# Interface replacements in a minibinder against a Campylobacterota Prevent-host-death protein

The starting design is a 63-residue minibinder that rests two helices and a terminal loop against the Prevent-host-death protein from Campylobacterota.

Target sequence: MQTVGIRDLQTNPAVLTHWLENKEFVMITKRGKPLGVATSFEDDILKHGFLESMVLLAFERGDISLGQLSKSLQLTKTQTMKLLAIHNIPITEYPLSEDIKGIKNFLS

Starting design: PSKEERLQERKKRIAVRGVKEGVDITLAARPLLTDEEFQEAKRNVKRTMASLAIEFGDPVLAN

Co-folded model of the target and the binder:
């Protein structure tokens, strides 16, 4: 892990570029206090944590298919289904007409 | 049906399932609700279904 001050970024931004290109994890400080972190888009932590959260949310909202989710995660469909089960995200669709009927009974 | 039509249909089913789950929770909690609270829950469900009918172009949802 590399550490860089805000002042160093202002005077020599190429140092940050160099470390990110070498896949270093960079801590950004101000007056010796941790302010934030920078990491490469090629970094495995970013790929596994952020990507996983984004595509699981997209699937749960109906924005992508199971196949798209599986491809994005680089998992088999079986592995993807297990991951969805761990997060309590349903895969199978309940018949729409039965849900509508139950809602209409409630509203009557 | 195209990929986008299938995704839109799935999105509609997920949204309606969410409303149905809320209905089931409300019914299970019925003894803990005043009549006014229960009627407010009905109004909220009706409003939500009307919004979904517009969003998905499916007037059956609002009937």
């Amino acid at each position: 892990m590399q550490t860089v001050g805000i002042r160093d970024l202002q005077t020599n931004p190429a140092v940050l570029t160099h470390w990110l290109e070498n896949k270093e994890f960079v801590m950004i400080t101000k007056r010796g206090k941790p302010l934030g972190v920078a990491t490469s888009f090629e970094d495995d932590i970013l790929k596994h944590g952020f990507l996983e959260s984004m595509v699981l949310l997209a699937f749960e909202r109906g924005d992508i298919s199971l196949g798209q989710l599986s491809k994005s995660l680089q998992l088999t469909k079986t592995q993807t289904m297990k991951l969805l089960a761990i997060h309590n995200i349903p895969i199978t669709e309940y018949p729409l007409s039965e849900d509508i009927k139950g809602i209409k009974n409630f509203l009557s | 049906p195209s990929k986008e039509e299938r995704l839109q249909e799935r999105k509609k089913r997920i949204a309606v399932r969410g409303v149905k789950e809320g209905v089931d929770i409300t019914l299970a909690a019925r003894p803990l609700l005043t009549d006014e609270e229960f009627q407010e829950a009905k109004r909220n469900v009706k409003r939500t279904m009307a919004s979904l009918a517009i969003e998905f172009g499916d007037p059956v949802l609002a009937n």

Early in helix 1, binder Leu7, Arg10 and Lys11 meet the target between Phe59 and Ser65. Binder Arg13 and Arg17 form salt bridges with target Glu93 and Asp99, respectively. The far end of helix 1 joins helix 2 in covering target Ile103, Phe106 and Leu107, while the loop reaches target Ile100 and Lys104. All structures and effects described here are computed predictions, with no experimental measurement behind them. Each mutant is made from and compared with the template, the best design up to that point.

## Helix 1 and the contacts at its two ends

The R10W/K11Q/V23W/L27M mutant underperforms the starting design in silico. In the template, binder Arg10 hydrogen-bonds to the backbone of target Phe59, binder Lys11 pairs with target Asp63, and binder Val23 and Leu27 lie against target Phe106. The mutant cannot be placed reliably, so lost polar contacts and crowding by tryptophan are only possible explanations.

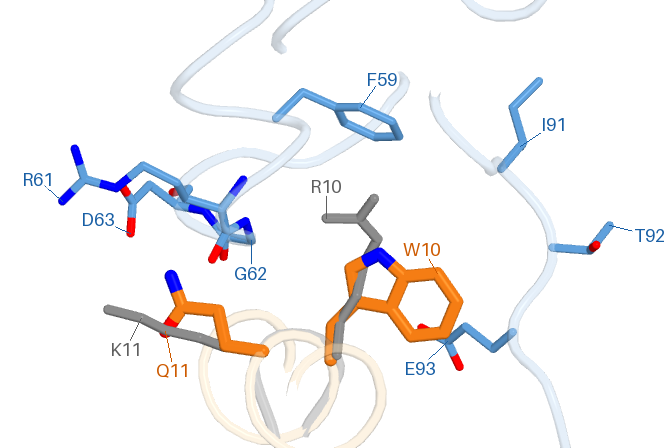
R10W and K11Q overlaid on the template pose near target Phe59, Asp63 and Glu93, with old side chains in gray, new ones in orange and target residues in blue. Here and below, any dashes link polar atoms that lie close in one sampled model; only those that persist from model to model count as bonds in the text.

R6L leaves predicted binding essentially unchanged. Neither arginine nor leucine at this helix 1 position keeps a lasting contact with the target, and the replacement is not carried forward.

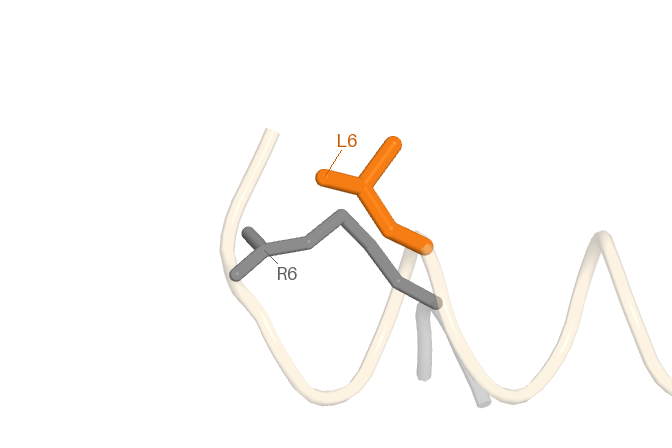
R6L, with no target residue near enough to be drawn.

L7K/R10N/L27F/V45E is computed to be strongly unfavorable and yields no dependable binding geometry. Two hydrophobic binder residues become charged: Leu7, which lies against target Ile64 and Ser65, and Val45 in helix 2, which meets target Phe106 and Leu107. Burying a glutamate there could be costly, but its effect cannot be separated from those of the other replacements.

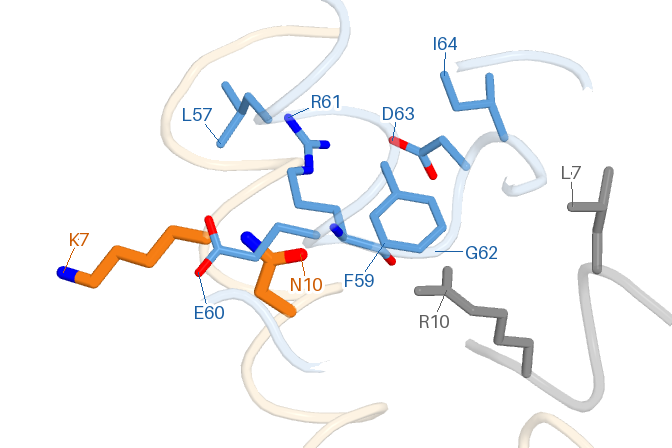
R10N and L7K overlaid on the template pose near target Phe59, Asp63 and Ile64.

The L27P/L61R mutant is predicted to bind far more weakly, and its placement is uncertain. Binder Leu27 and Leu61 normally cover target Phe106 and Ile100, respectively. Proline lacks the amide hydrogen used in helical hydrogen bonding and may distort helix 1, while arginine brings charge to a nonpolar loop contact. Either could contribute.

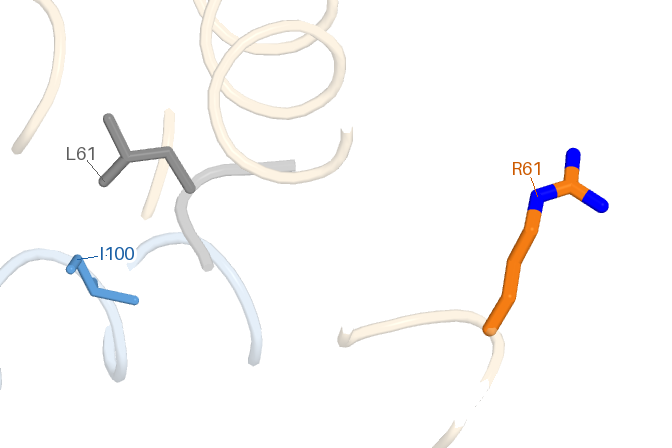
L61R overlaid on the template pose beside target Ile100.

R13P/T26S is predicted to be damaging. It removes the salt bridge from binder Arg13 to target Glu93 and trims binder Thr26, a neighbor of target Phe106. No reliable complex emerges. A proline within helix 1 is a plausible cause, although the pair does not isolate it.

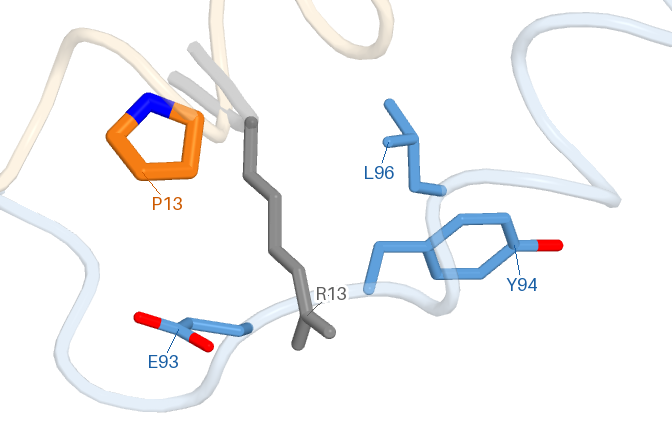
R13P overlaid on the template pose near target Glu93, Tyr94 and Leu96.

R13K alone is predicted to be tolerated, with no clear gain. The binder lysine stays against target Leu96 but loses the salt bridge to target Glu93. That ion pair therefore appears dispensable, which suggests that the preceding mutant suffers for some other reason.

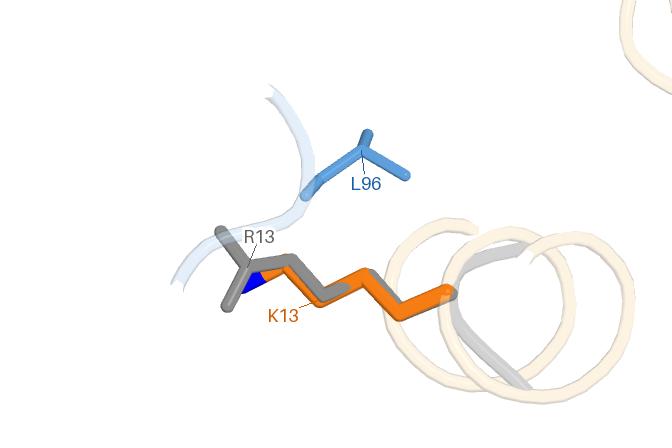
R13K beside target Leu96.

The L7M/R13A/F38Y/L61E mutant performs about as well as the template in silico. Binder Met7 retains target Ile64, and binder Tyr38 retains target Phe106. Binder Ala13 only grazes target Tyr94 and Leu96, and the loop gives up both its contact with target Ile100 and its hydrogen bond to target Lys104. These contacts seem to matter little, unless other changes offset their loss.

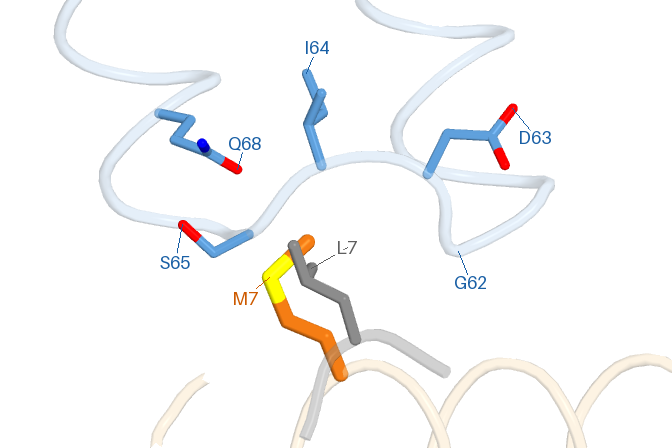
L7M near target Asp63, Ile64 and Ser65.

## The target's C-terminal helix and the interface margins

K46N, in helix 2, is computed to be neutral. Asparagine rests against target Leu107 as lysine does, so this contact seems to require neither a positive charge nor a long side chain.

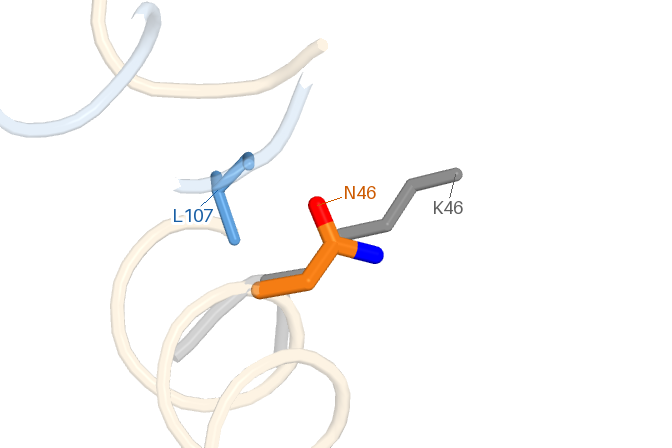
K46N beside target Leu107.

For K20A, predicted binding is about the same. The alanine in helix 1 still meets target Asp99 and Ile103, losing only target Gly102. The original lysine forms no salt bridge with the aspartate, which may explain why its charge is not missed.

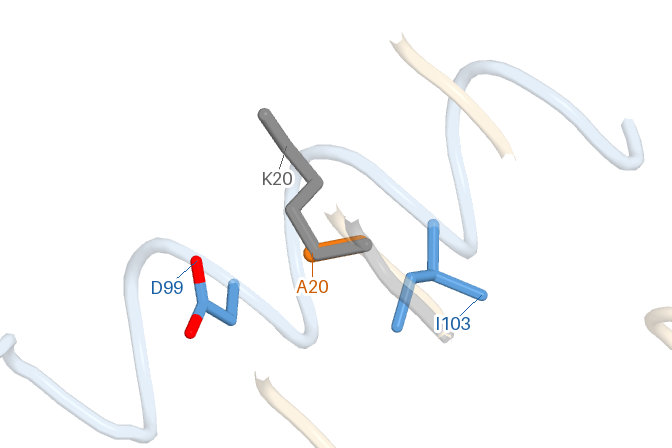
K20A near target Asp99 and Ile103.

R17H/K20E/E36K/Q39R is predicted to be tolerated without net benefit. Binder His17 hydrogen-bonds to target Asp99 in place of the salt bridge, while binder Glu20 puts a like charge near that aspartate. The two helix 2 replacements make no persistent contact. New interactions from binder Lys3 and Arg6 to target Gly62 and Asp63 may balance the repulsion.

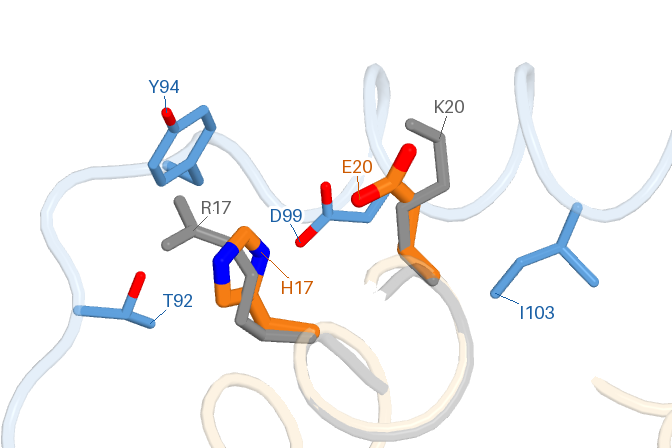
K20E and R17H among target Thr92, Tyr94, Asp99 and Ile103.

V45A matches the template in silico. The smaller helix 2 side chain keeps its contact with target Phe106 but no longer reaches target Leu107, suggesting that a small nonpolar residue is sufficient here.

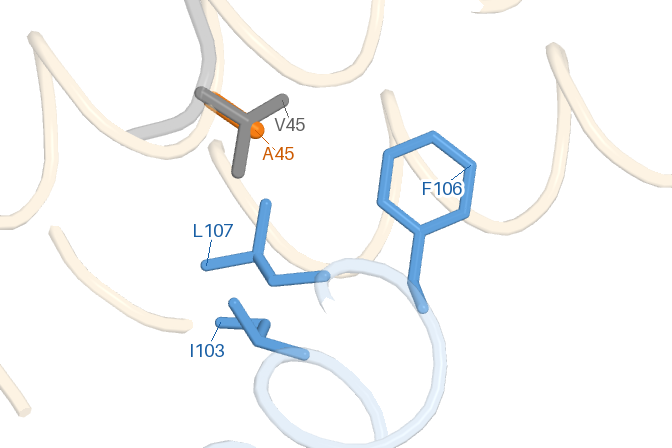
V45A near target Ile103, Phe106 and Leu107.

A15V/E55Q has no appreciable computed effect. Neither position, one in each binder helix, engages the target consistently before or after replacement. A salt bridge appears between binder Lys3 and target Asp63 but brings no evident advantage.

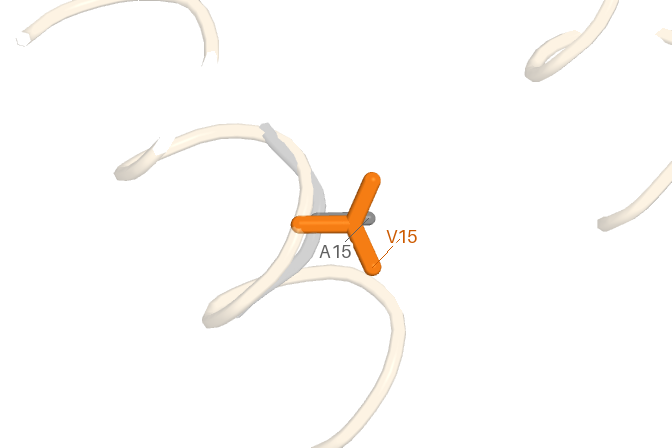
A15V, with no target residue within drawing range.

The I14L/T26V/R47E/A62E mutant is computed to be on a par with the template. Binder Ile14 only brushes target Glu60 to Gly62, whereas leucine settles against target Pro90 and Thr92. Binder Val26 preserves the contact with target Phe106, and the new glutamates find no steady partner. The added packing gives no net gain, and the starting design remains the template.

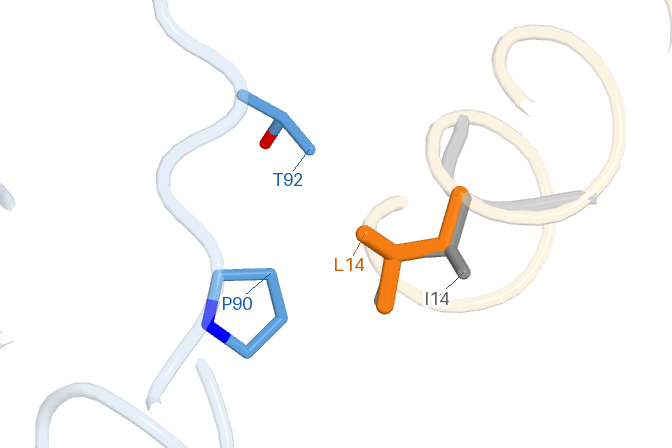
I14L beside target Pro90 and Thr92.

## The target-facing sides of both binder helices

L7E/R10N/R13K/V23M is predicted to bind much more tightly and becomes the template. The binder shifts, and the start of helix 1 moves from the target's Phe59 to Ser65 segment to its Asn88 to Tyr94 loop. Binder Asn10 hydrogen-bonds to the backbone of target Ile89 and Ile91, binder Lys13 to that of Ile91, and the unchanged binder Arg6 to that of Asn88. Binder Glu7 makes only a glancing contact. Binder Met23 extends across target Gly102, Ile103 and Phe106, while binder Lys20 and Thr26 withdraw from that patch.

An asparagine amide can both donate and accept hydrogen bonds, which suits exposed loop backbone. However, R10N also occurs in a strongly unfavorable mutant and R13K alone is neutral, so the gain can be assigned only to the combination.

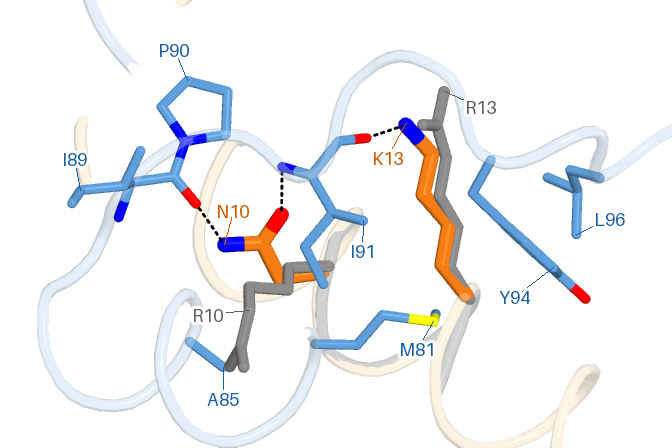
R10N and R13K near target Ile89, Pro90, Ile91 and Tyr94, with the previous binder overlaid on the new pose.

R6L/L32N outperforms this template in silico, and both replacements are carried forward. Binder Leu6 gives up the hydrogen bond to target Asn88 but stays against that residue and target Pro90, whose ring is a suitable nonpolar partner. Binder position 32 has no stable target contact in either form. R6L is neutral in the starting design, so any benefit from it probably depends on the shifted pose, and a contribution from L32N cannot be excluded.

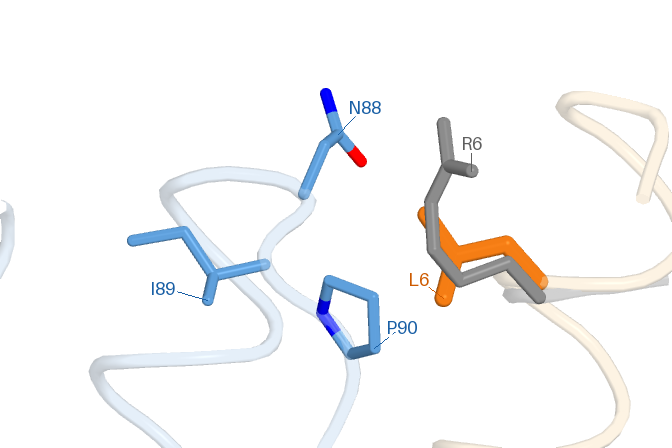
R6L beside target Asn88, Ile89 and Pro90.

V45Y is predicted to be severely damaging. Binder Val45 fits against target Phe106 and Leu107, and with tyrosine no credible complex forms. Since alanine is tolerated here in the starting design, the likely problem is an aromatic ring too large for the available space.

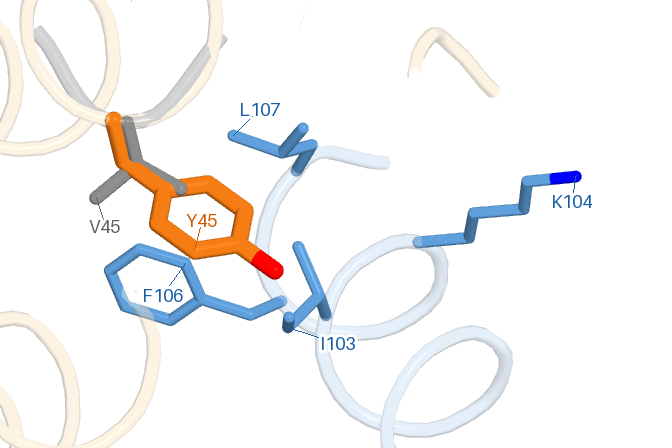
V45Y overlaid on the template pose near target Ile103, Phe106 and Leu107.

I14V is computed to be favorable and joins the template. In the shifted pose, binder Ile14 touches target Met81, Lys82 and Ile91, and valine keeps only the Met81 and Lys82 contacts. Binder Asn10 gains contact with target Ala85, while the backbone of binder Asn63 loses a hydrogen bond to target Lys104. The shorter side chain may let helix 1 seat better, although the contacts do not establish this.

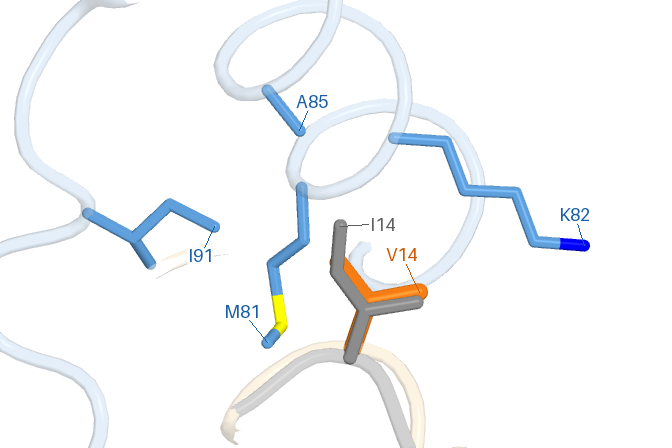
I14V among target Met81, Lys82, Ala85 and Ile91.

With E21V, the binder is predicted to bind far more weakly and has no well-defined position on the target. Glu21, in binder helix 1, lies against target Thr78 and hydrogen-bonds to it. Valine is shorter and its side chain cannot accept a hydrogen bond, so this single replacement points to an important polar contact.

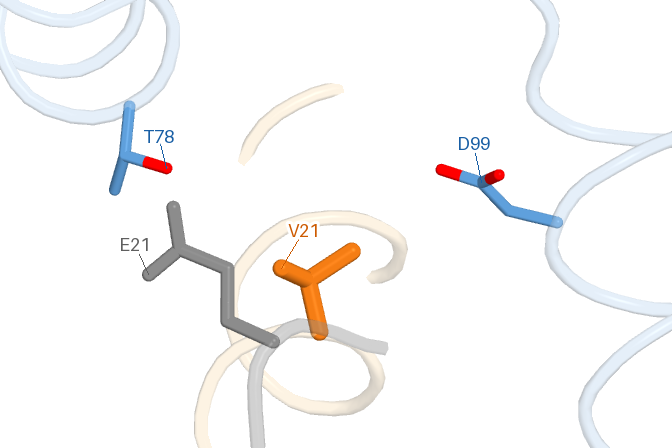
E21V overlaid on the template pose near target Thr78 and Asp99.

P1M/L6R/N10K/V16A underperforms by a wide margin in silico, leaving no trustworthy pose, and is not retained. Lysine cannot reproduce the donor and acceptor pairing that binder Asn10 offers the target backbone, making N10K a reasonable suspect. However, L6R also reverses an adopted replacement, and V16A shortens the side chain facing target Leu96. Binder Pro1 has no regular target contact to lose.

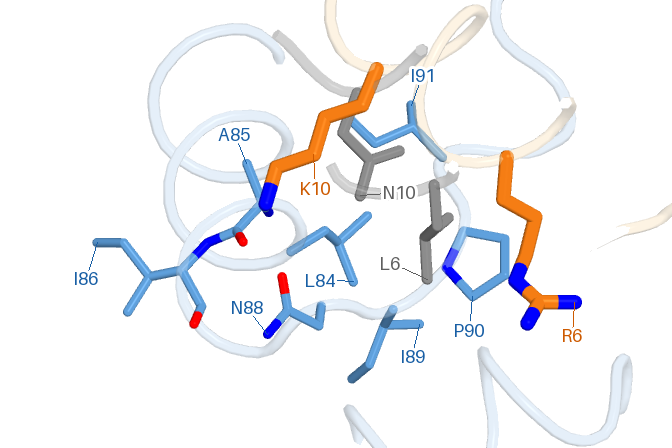
N10K and L6R overlaid on the template pose near target Ala85, Asn88, Ile89, Pro90 and Ile91.

## The interface as a whole

The best design carries R6L/L7E/R10N/R13K/I14V/V23M/L32N. It is predicted to bind much more tightly than the starting design, and its interface is modelled with confidence.

Final design: PSKEELEQENKKKVAVRGVKEGMDITLAARPNLTDEEFQEAKRNVKRTMASLAIEFGDPVLAN

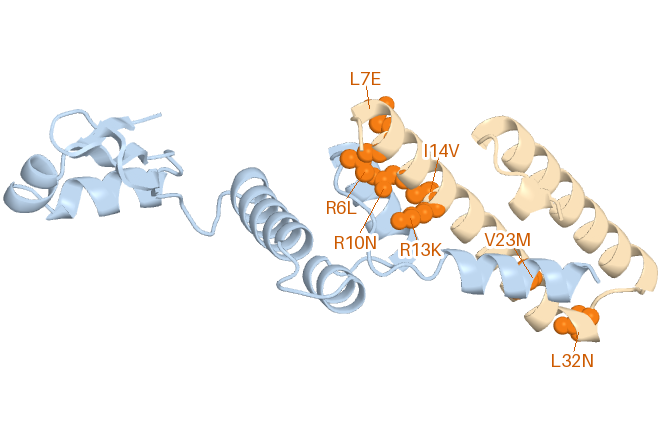
The whole final complex, with the target in pale blue, the binder in pale orange and side chains that differ from the start as orange spheres.

The predictions favor a binder whose first helix follows the target's Asn88 to Tyr94 loop and the adjoining helix. Binder Asn10 and Lys13 supply hydrogen bonds to the loop backbone, flanked by a nonpolar binder Leu6 against target Pro90 and a compact binder Val14 against target Met81 and Lys82. Binder Arg17 and Glu21 both hydrogen-bond to target Thr78, with the clearest evidence supporting an acceptor at position 21.

They also favor largely nonpolar cover for target Ile103, Phe106 and Leu107, provided by binder Val19, Met23, Leu27, Phe38, Val45 and Met49, with position 45 kept small. The charges at binder positions 20 and 46 appear optional, at least in the starting pose. Single replacements argue against a bulky ring at position 45 and valine at position 21. Combined replacements argue, less directly, against proline within helix 1, a charge at position 45 and lysine at position 10.